# Mutating a nanobody against a Wellingtonvirus ParB/Sulfiredoxin domain-containing protein

Target sequence: MSQSELAAYAESYRSDNNDGSEFFFPAHEGHWEERVLHPSDFSDLWSTSAEAREYLEAEIRMRVKDELPHADFVDMLRHGVKCAVIATCINGRYRLWDGHHRVATAIIRNEPITAVVGYRCLSQVI

Starting nanobody (VHH), the binder: QVQLVESGGGSVQAGGSLRLSCAASGRTDDIVALAWFRQAPGKERENVAVIYVDFNTTYYAESVKGRFTISRDNAKNTVYLQMNSLKPEDTAVYYCAAYPFSSLRSFKPEDVAYWGQGTQVTVSS

The two are predicted to dock like this:
């Protein structure tokens, strides 16, 4: 995908999990690329397989309570993650715009994951 | 192409215990959750307990929490229901159920792909 296509795609997810931090900048202000990330890149979210598993189990319980589909979580755990996540990176630290279930699964499986990663453009650093 | 065979039903006095077993055979590689349902006379079939194969995460109906335990033999496609502190209102036919990936949405009977034949549990006062 082109830079403008990646940025537009990412922008549609900026509000979903926005924590108000500097990691949630407008997508057009960043440089976006496709990367392979590793479980350790997300240690701020879940540093252990047990923490990641607890997150997925809690999500399943919520879906059950609301009678919502959740087979995709089980499918990913058994077969692996197929789709890229969306994250931003500042000073080697990552925050997810989208893909929390996929990252938790990658941590449990101890496997790399593909990501669309945004970096704040450095034009203002001077 | 999945067969489920229940066993362990019977009659017991109130306060007693029973353990149900369900052996799954056939093409079980698509099964993601196993469950127990029950149907009392004149009532609709209701979910009792569920276990997810990959996580061993469990869910229980409120009416059985703390009294019933669902478990699975890790080496076998066998699921168990340990029923303790049984009450007359637990009297029902108990069914083993299996959910493949394609049908798992909720624990409603219409989402079940495979049913066992059922085993009778009778709790007398």
């Amino acid at each position: 995908m082109s830079q403008s296509e990646l940025a537009a795609y990412a922008e549609s997810y900026r509000s979903d999990n926005n924590d108000g931090s500097e990691f949630f900048f407008p997508a057009h202000e960043g440089h976006w690329e496709e990367r392979v990330l590793h479980p350790s890149d997300f240690s701020d979210l879940w540093s252990t397989s047990a923490e990641a598993r607890e997150y997925l189990e809690a999500e399943i319980r919520m879906r059950v309570k609301d009678e919502l589909p959740h087979a995709d979580f089980v499918d990913m755990l058994r077969h692996g993650v197929k789709c890229a996540v969306i994250a931003t990176c500042i000073n080697g630290r990552y925050r997810l715009w989208d893909g929390h279930h996929r990252v938790a699964t990658a941590i449990i499986r101890n496997e790399p994951i593909t990501a669309v990663v945004g970096y704040r453009c450095l034009s203002q650093v001077i | 192409q999945v067969q489920l065979v229940e066993s362990g039903g019977g009659s017991v006095q109130a306060g007693g215990s029973l353990r149900l077993s369900c052996a799954a055979s056939g093409r079980t590689d698509d099964i993601v959750a196993l469950a127990w349902f029950r149907q009392a006379p004149g009532k609709e079939r209701e979910n009792v307990a569920v276990i997810y194969v990959d996580f061993n995460t469990t869910y229980y109906a409120e009416s059985v929490k703390g009294r019933f335990t669902i478990s699975r033999d890790n080496a076998k496609n066998t699921v168990y229901l340990q029923m303790n502190s049984l009450k007359p209102e637990d009297t029902a036919v108990y069914y083993c159920a299996a959910y493949p990936f394609s049908s798992l949405r909720s624990f409603k009977p219409e989402d079940v792909a495979y049913w066992g034949q059922g085993t009778q549990v009778t709790v007398s006062s």

The site considered is a mostly helical stretch of the target, from Arg53 to His79, that mixes hydrophobic and charged side chains. Numbering is sequential along each chain and follows no antibody scheme. All structures and binding effects are computed, and none has been tested experimentally.

Each step mutates one residue in a binding loop (CDR) of the running best. At first this is the starting nanobody, which has no reliably modeled position on the target.

## Step 1: Tyr52→Phe

What happens when this CDR2 ring loses its hydroxyl?

Result: The mutation is predicted to impair binding and is dropped. Neither version docks convincingly, so no contact can be blamed.

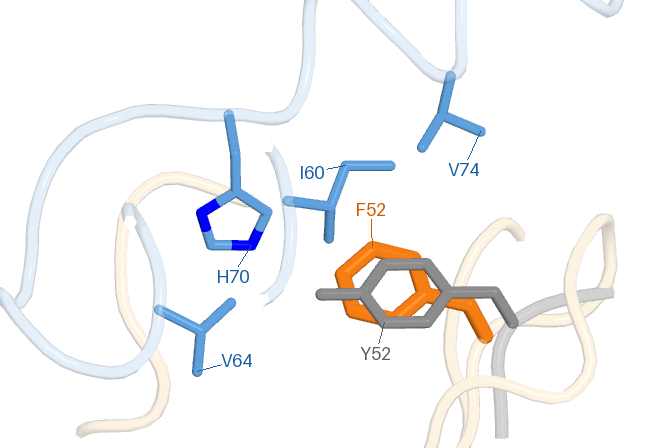
Tyr52→Phe with target Ile60, Val64, His70 and Val74, showing the old side chain in gray, the new one in orange and target residues in blue. These views use one predicted model apiece and draw its polar contacts as dashes; the text goes by what most predictions agree on, which may be fewer bonds.

## Step 2: Ser106→Thr

Does an extra methyl group on this small polar CDR3 residue matter?

Result: Predicted affinity is essentially unchanged, and serine stays. The binding position remains uncertain.

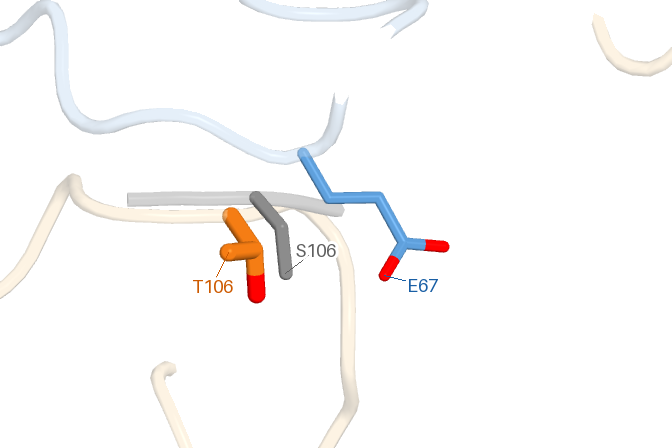
Ser106→Thr with target Glu67.

## Step 3: Lys108→Arg

What comes of exchanging one positive side chain for another in CDR3?

Result: Predicted binding holds about level, so lysine is retained. The charge is preserved, and a dependable complex is still lacking.

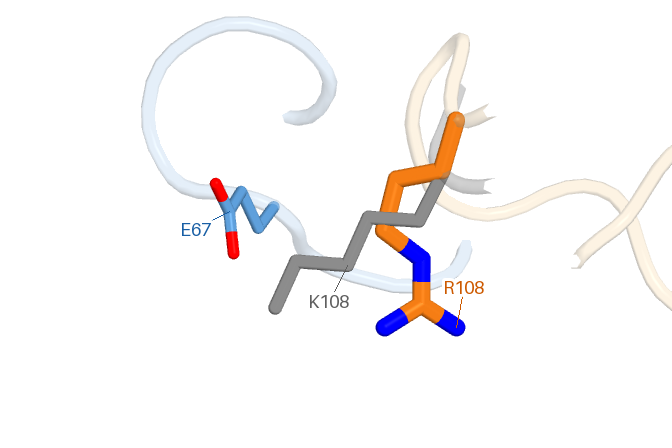
Lys108→Arg with target Glu67.

## Step 4: Leu104→Phe

How does an aromatic ring compare with leucine at this CDR3 position?

Result: Predicted affinity falls, and leucine stays. The ring may be too bulky, though the models are too uncertain to show it.

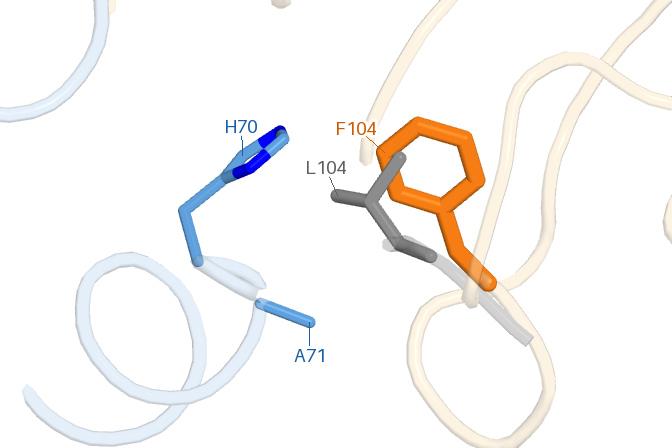
Leu104→Phe with target His70 and Ala71.

## Step 5: Lys108→Glu

What does reversing this CDR3 charge do?

Result: The reversal is predicted to impair binding and is discarded. Since arginine is tolerated, a negative charge may be unwelcome here, but no trustworthy contacts support the idea.

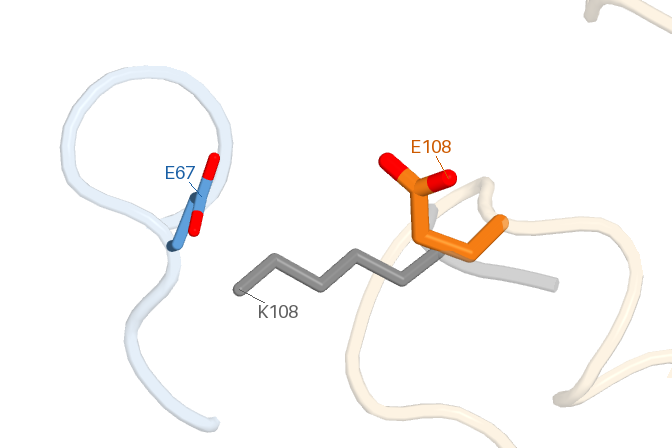
Lys108→Glu with target Glu67.

## Step 6: Asp54→Asn

What if this CDR2 side chain keeps its shape but gives up its charge?

Result: Predicted affinity falls, leaving the starting nanobody as the running best. The charge may be useful, although neither version settles on the target well enough to reveal a partner.

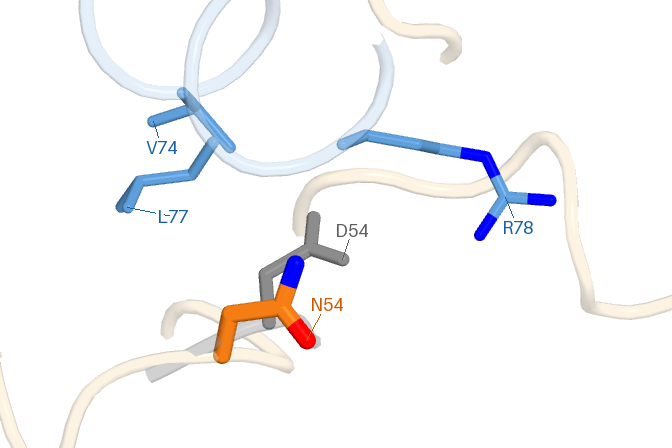
Asp54→Asn with target Val74, Leu77 and Arg78.

## Step 7: Thr57→Val

What follows when a methyl replaces the hydroxyl of this CDR2 residue?

Result: Predicted affinity rises sharply, and this design becomes the running best. The nanobody now docks in a well-defined way, with its Val57 against target Glu57, Ile60 and Arg61.

Valine is shaped like threonine but is nonpolar. It probably suits a surface formed by the isoleucine and the hydrocarbon stems of the two charged residues, where a hydroxyl would shed water for little return.

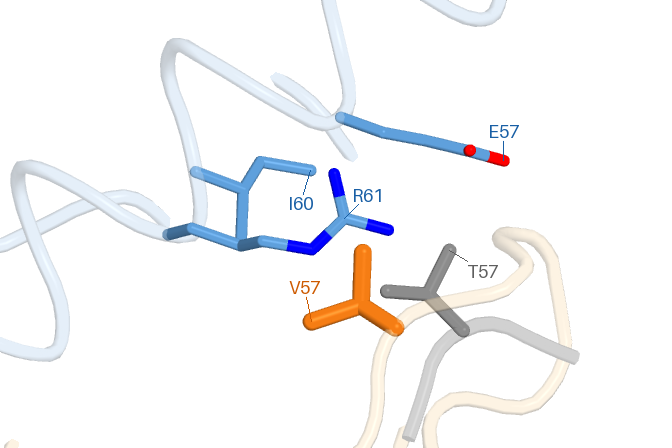
Thr57→Val with target Glu57, Ile60 and Arg61.

## Step 8: Leu104→Ile

Does it matter where this CDR3 side chain branches?

Result: Predicted binding hardly moves, so leucine remains. Leucine only grazes target His70, Ala71 and Val74. Isoleucine rests against Ala71, and binder Arg105 picks up contact with target Pro69, with no net benefit. This position seems to accept either aliphatic shape more readily than a ring.

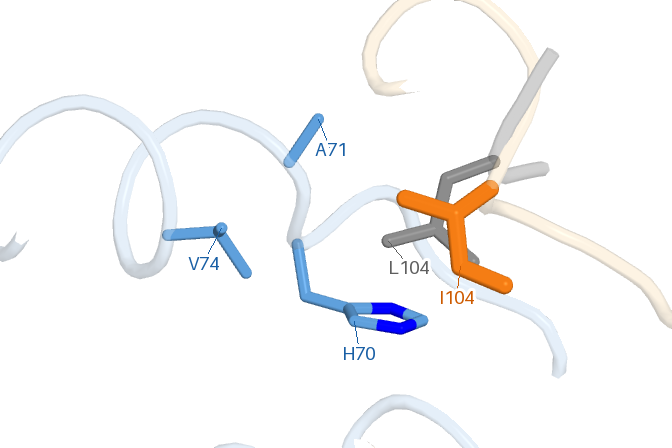
Leu104→Ile with target His70, Ala71 and Val74.

## Step 9: Asn56→Pro

How does CDR2 respond to a proline here?

Result: Predicted affinity falls steeply, and the mutation is rejected. Binder Asn56 makes backbone hydrogen bonds with target Glu57 and Arg61, whereas the proline variant has no reliable placement. Proline lacks a backbone NH and restricts the chain's angles, either of which could disrupt that bonding.

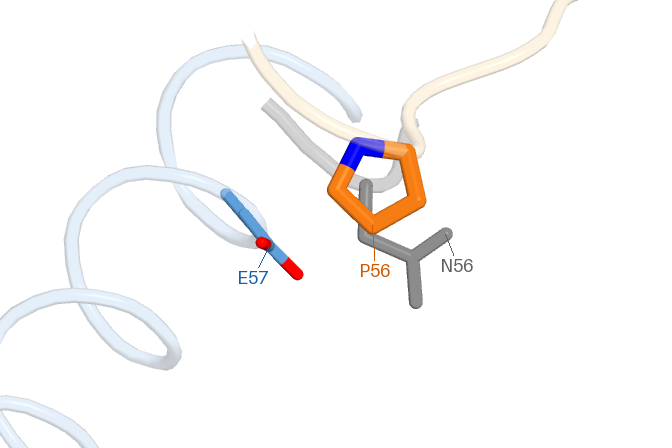
Asn56→Pro with target Glu57.

## Step 10: Val57→Arg

What does a long, positive side chain do at this CDR2 position?

Result: Arginine is predicted to impair binding severely, so valine stays. The defined docking is lost, along with valine's fit against target Glu57, Ile60 and Arg61. Arginine could in principle pair with the glutamate, but it likely brings too much length and polarity to this spot.

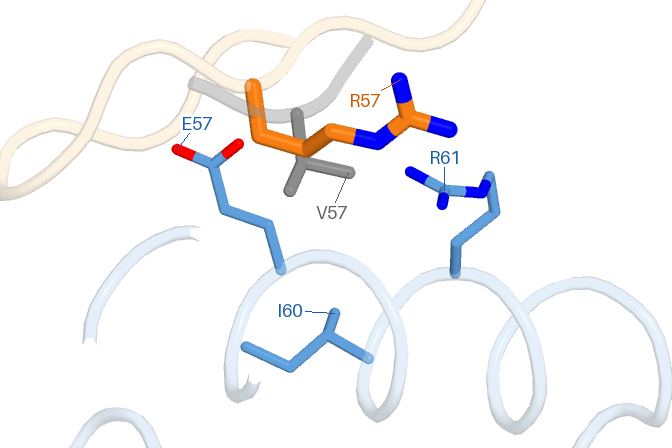
Val57→Arg with target Glu57, Ile60 and Arg61.

## Step 11: Val57→Gln

How does an uncharged polar side chain fare in the same place?

Result: Predicted affinity drops a long way, and valine is kept. Glutamine gives no credible complex to replace valine's packing around target Ile60. Because it is neutral, charge repulsion alone is unlikely to explain this position's preferences.

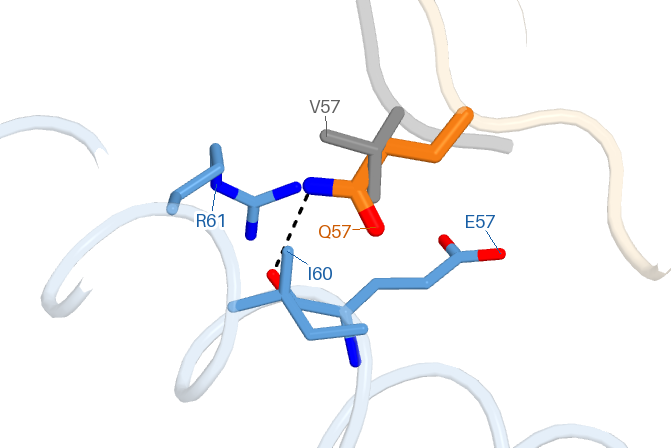
Val57→Gln with target Glu57, Ile60 and Arg61.

## Step 12: Phe101→Leu

What happens when this CDR3 ring becomes a smaller, branched side chain?

Result: The mutation is predicted to improve binding and joins Val57 in the running best. Phenylalanine lies against target Asp75 alone, while leucine also reaches Ala71 and Val74. Elsewhere, binder Val32 gains contact with target Arg78, and binder Tyr52 with target Val64. Leucine plausibly fits the helix's small hydrophobic residues better, letting the neighboring loops settle in.

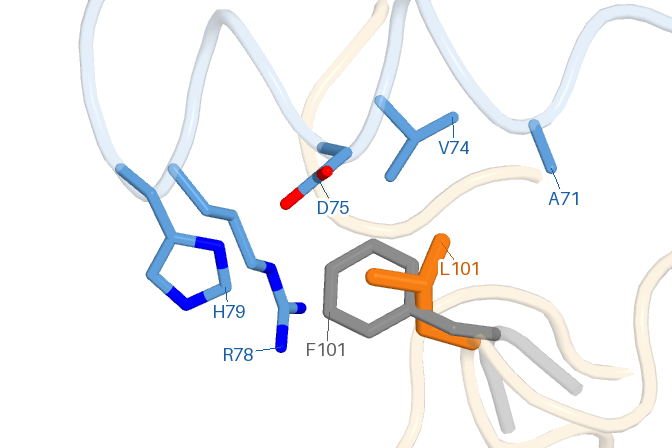
Phe101→Leu with target Ala71, Val74, Asp75, Arg78 and His79.

## Step 13: Val57→Lys

How does lysine, slimmer than arginine, compare with valine in CDR2?

Result: A large fall in predicted affinity keeps valine in place. Its packing on target Glu57, Ile60 and Arg61 again gives way to an uncertain complex. Threonine, arginine, glutamine and lysine all carry polar groups, suggesting that this position needs a compact, nonpolar residue.

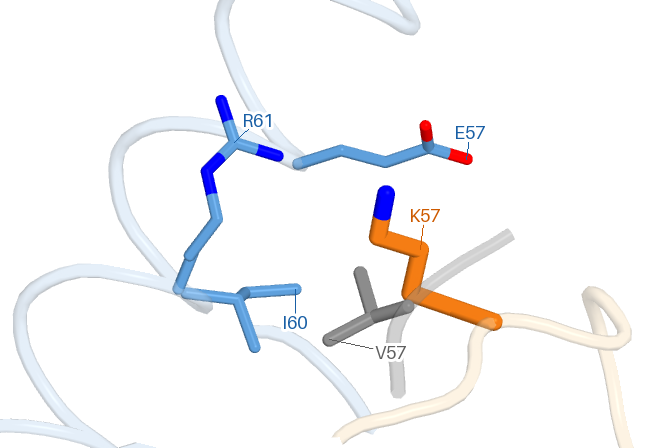
Val57→Lys with target Glu57, Ile60 and Arg61.

## Step 14: Pro100→Asp

What is the effect of trading a rigid CDR3 proline for an acidic residue?

Result: Predicted affinity rises, and Asp100 is carried into the running best. Neither residue touches the target consistently, so contacts do not explain the gain. An effect on loop shape or overall charge is possible.

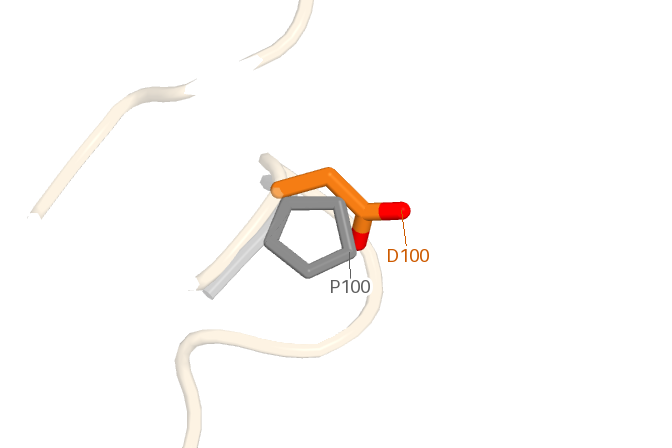
Pro100→Asp, with no target residue close enough to be drawn.

## Step 15: Tyr52→Pro

What if proline takes the place of this CDR2 aromatic residue?

Result: The change is predicted to impair binding greatly and is not kept. Tyrosine leans on target Val64 and His70 and hydrogen-bonds to the histidine, while proline makes no lasting contact. Binder Phe55 also loses target Phe73 and Val74, and binder Asn56 loses its backbone bond to target Arg61.

New contacts from binder Tyr59, Leu104 and Ser106, to target Arg61, His70 and Glu67 respectively, do not compensate. Given step 1, tyrosine's hydroxyl probably matters, and proline may additionally distort the loop.

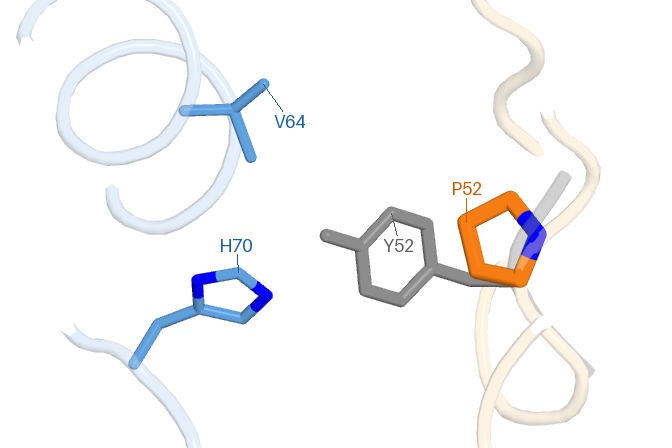
Tyr52→Pro with target Val64 and His70.

## Step 16: Asp54→Phe

What comes of swapping this CDR2 acid for a large hydrophobic ring?

Result: Predicted affinity falls heavily, so aspartate stays. Both residues keep a backbone hydrogen bond to target Arg53 and touch Arg78. Phenylalanine adds packing on Val74 and Leu77 but forfeits aspartate's salt bridge to Arg78.

Binder Tyr52 and Leu104 gain contacts with target Ile60 and His70 respectively, while binder Val57 loses target Ile60 and binder Leu101 loses target Val74. Neutral asparagine also lowers predicted affinity, so the negative charge is likely worth more than extra hydrophobic contact.

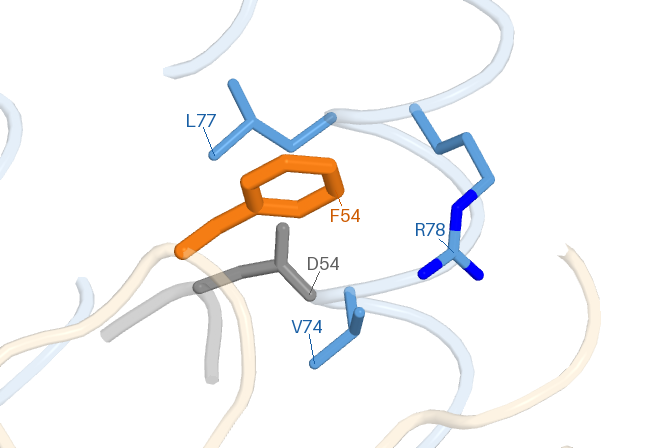
Asp54→Phe with target Val74, Leu77 and Arg78.

## The resulting design

The best design overall carries Thr57→Val + Pro100→Asp + Phe101→Leu. It has a confidently modeled interface and is predicted to bind far better than the starting nanobody.

Final sequence: QVQLVESGGGSVQAGGSLRLSCAASGRTDDIVALAWFRQAPGKERENVAVIYVDFNVTYYAESVKGRFTISRDNAKNTVYLQMNSLKPEDTAVYYCAAYDLSSLRSFKPEDVAYWGQGTQVTVSS

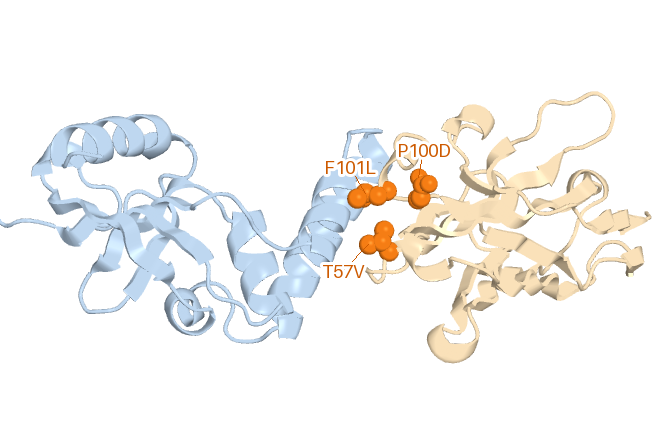
The whole final complex, with the target pale blue, the binder pale orange and side chains that differ from the start as orange spheres.

## What this target wants from a binder

The predictions favor an interface led by CDR2. They call for compact, nonpolar valine at binder position 57, beside target Ile60, and an acid at binder position 54 to pair with target Arg78. Binder Tyr52 offers both a ring and a hydrogen bond to target His70, and binder position 56 needs a backbone able to bond with target Glu57 and Arg61. Binder Phe55, never varied, spans target Leu56, Glu57, Ile60, Phe73, Val74 and Leu77.

In CDR3, the models prefer aliphatic side chains near target Ala71: leucine at position 101, and leucine or isoleucine at 104. Aspartate is favored over proline at 100, for unclear reasons. Among the untested supporting residues, binder Asp29 and Ile31 make backbone hydrogen bonds to target Arg78, binder Val32 meets target Val74, and binder Tyr59 and Phe107 rest on target Val64.

On the binder, the predictions argue against polar or charged residues at 57, proline at 52 or 56, phenylalanine at 52, 101 or 104, loss of the charge at 54 and, more tentatively, an acid at 108.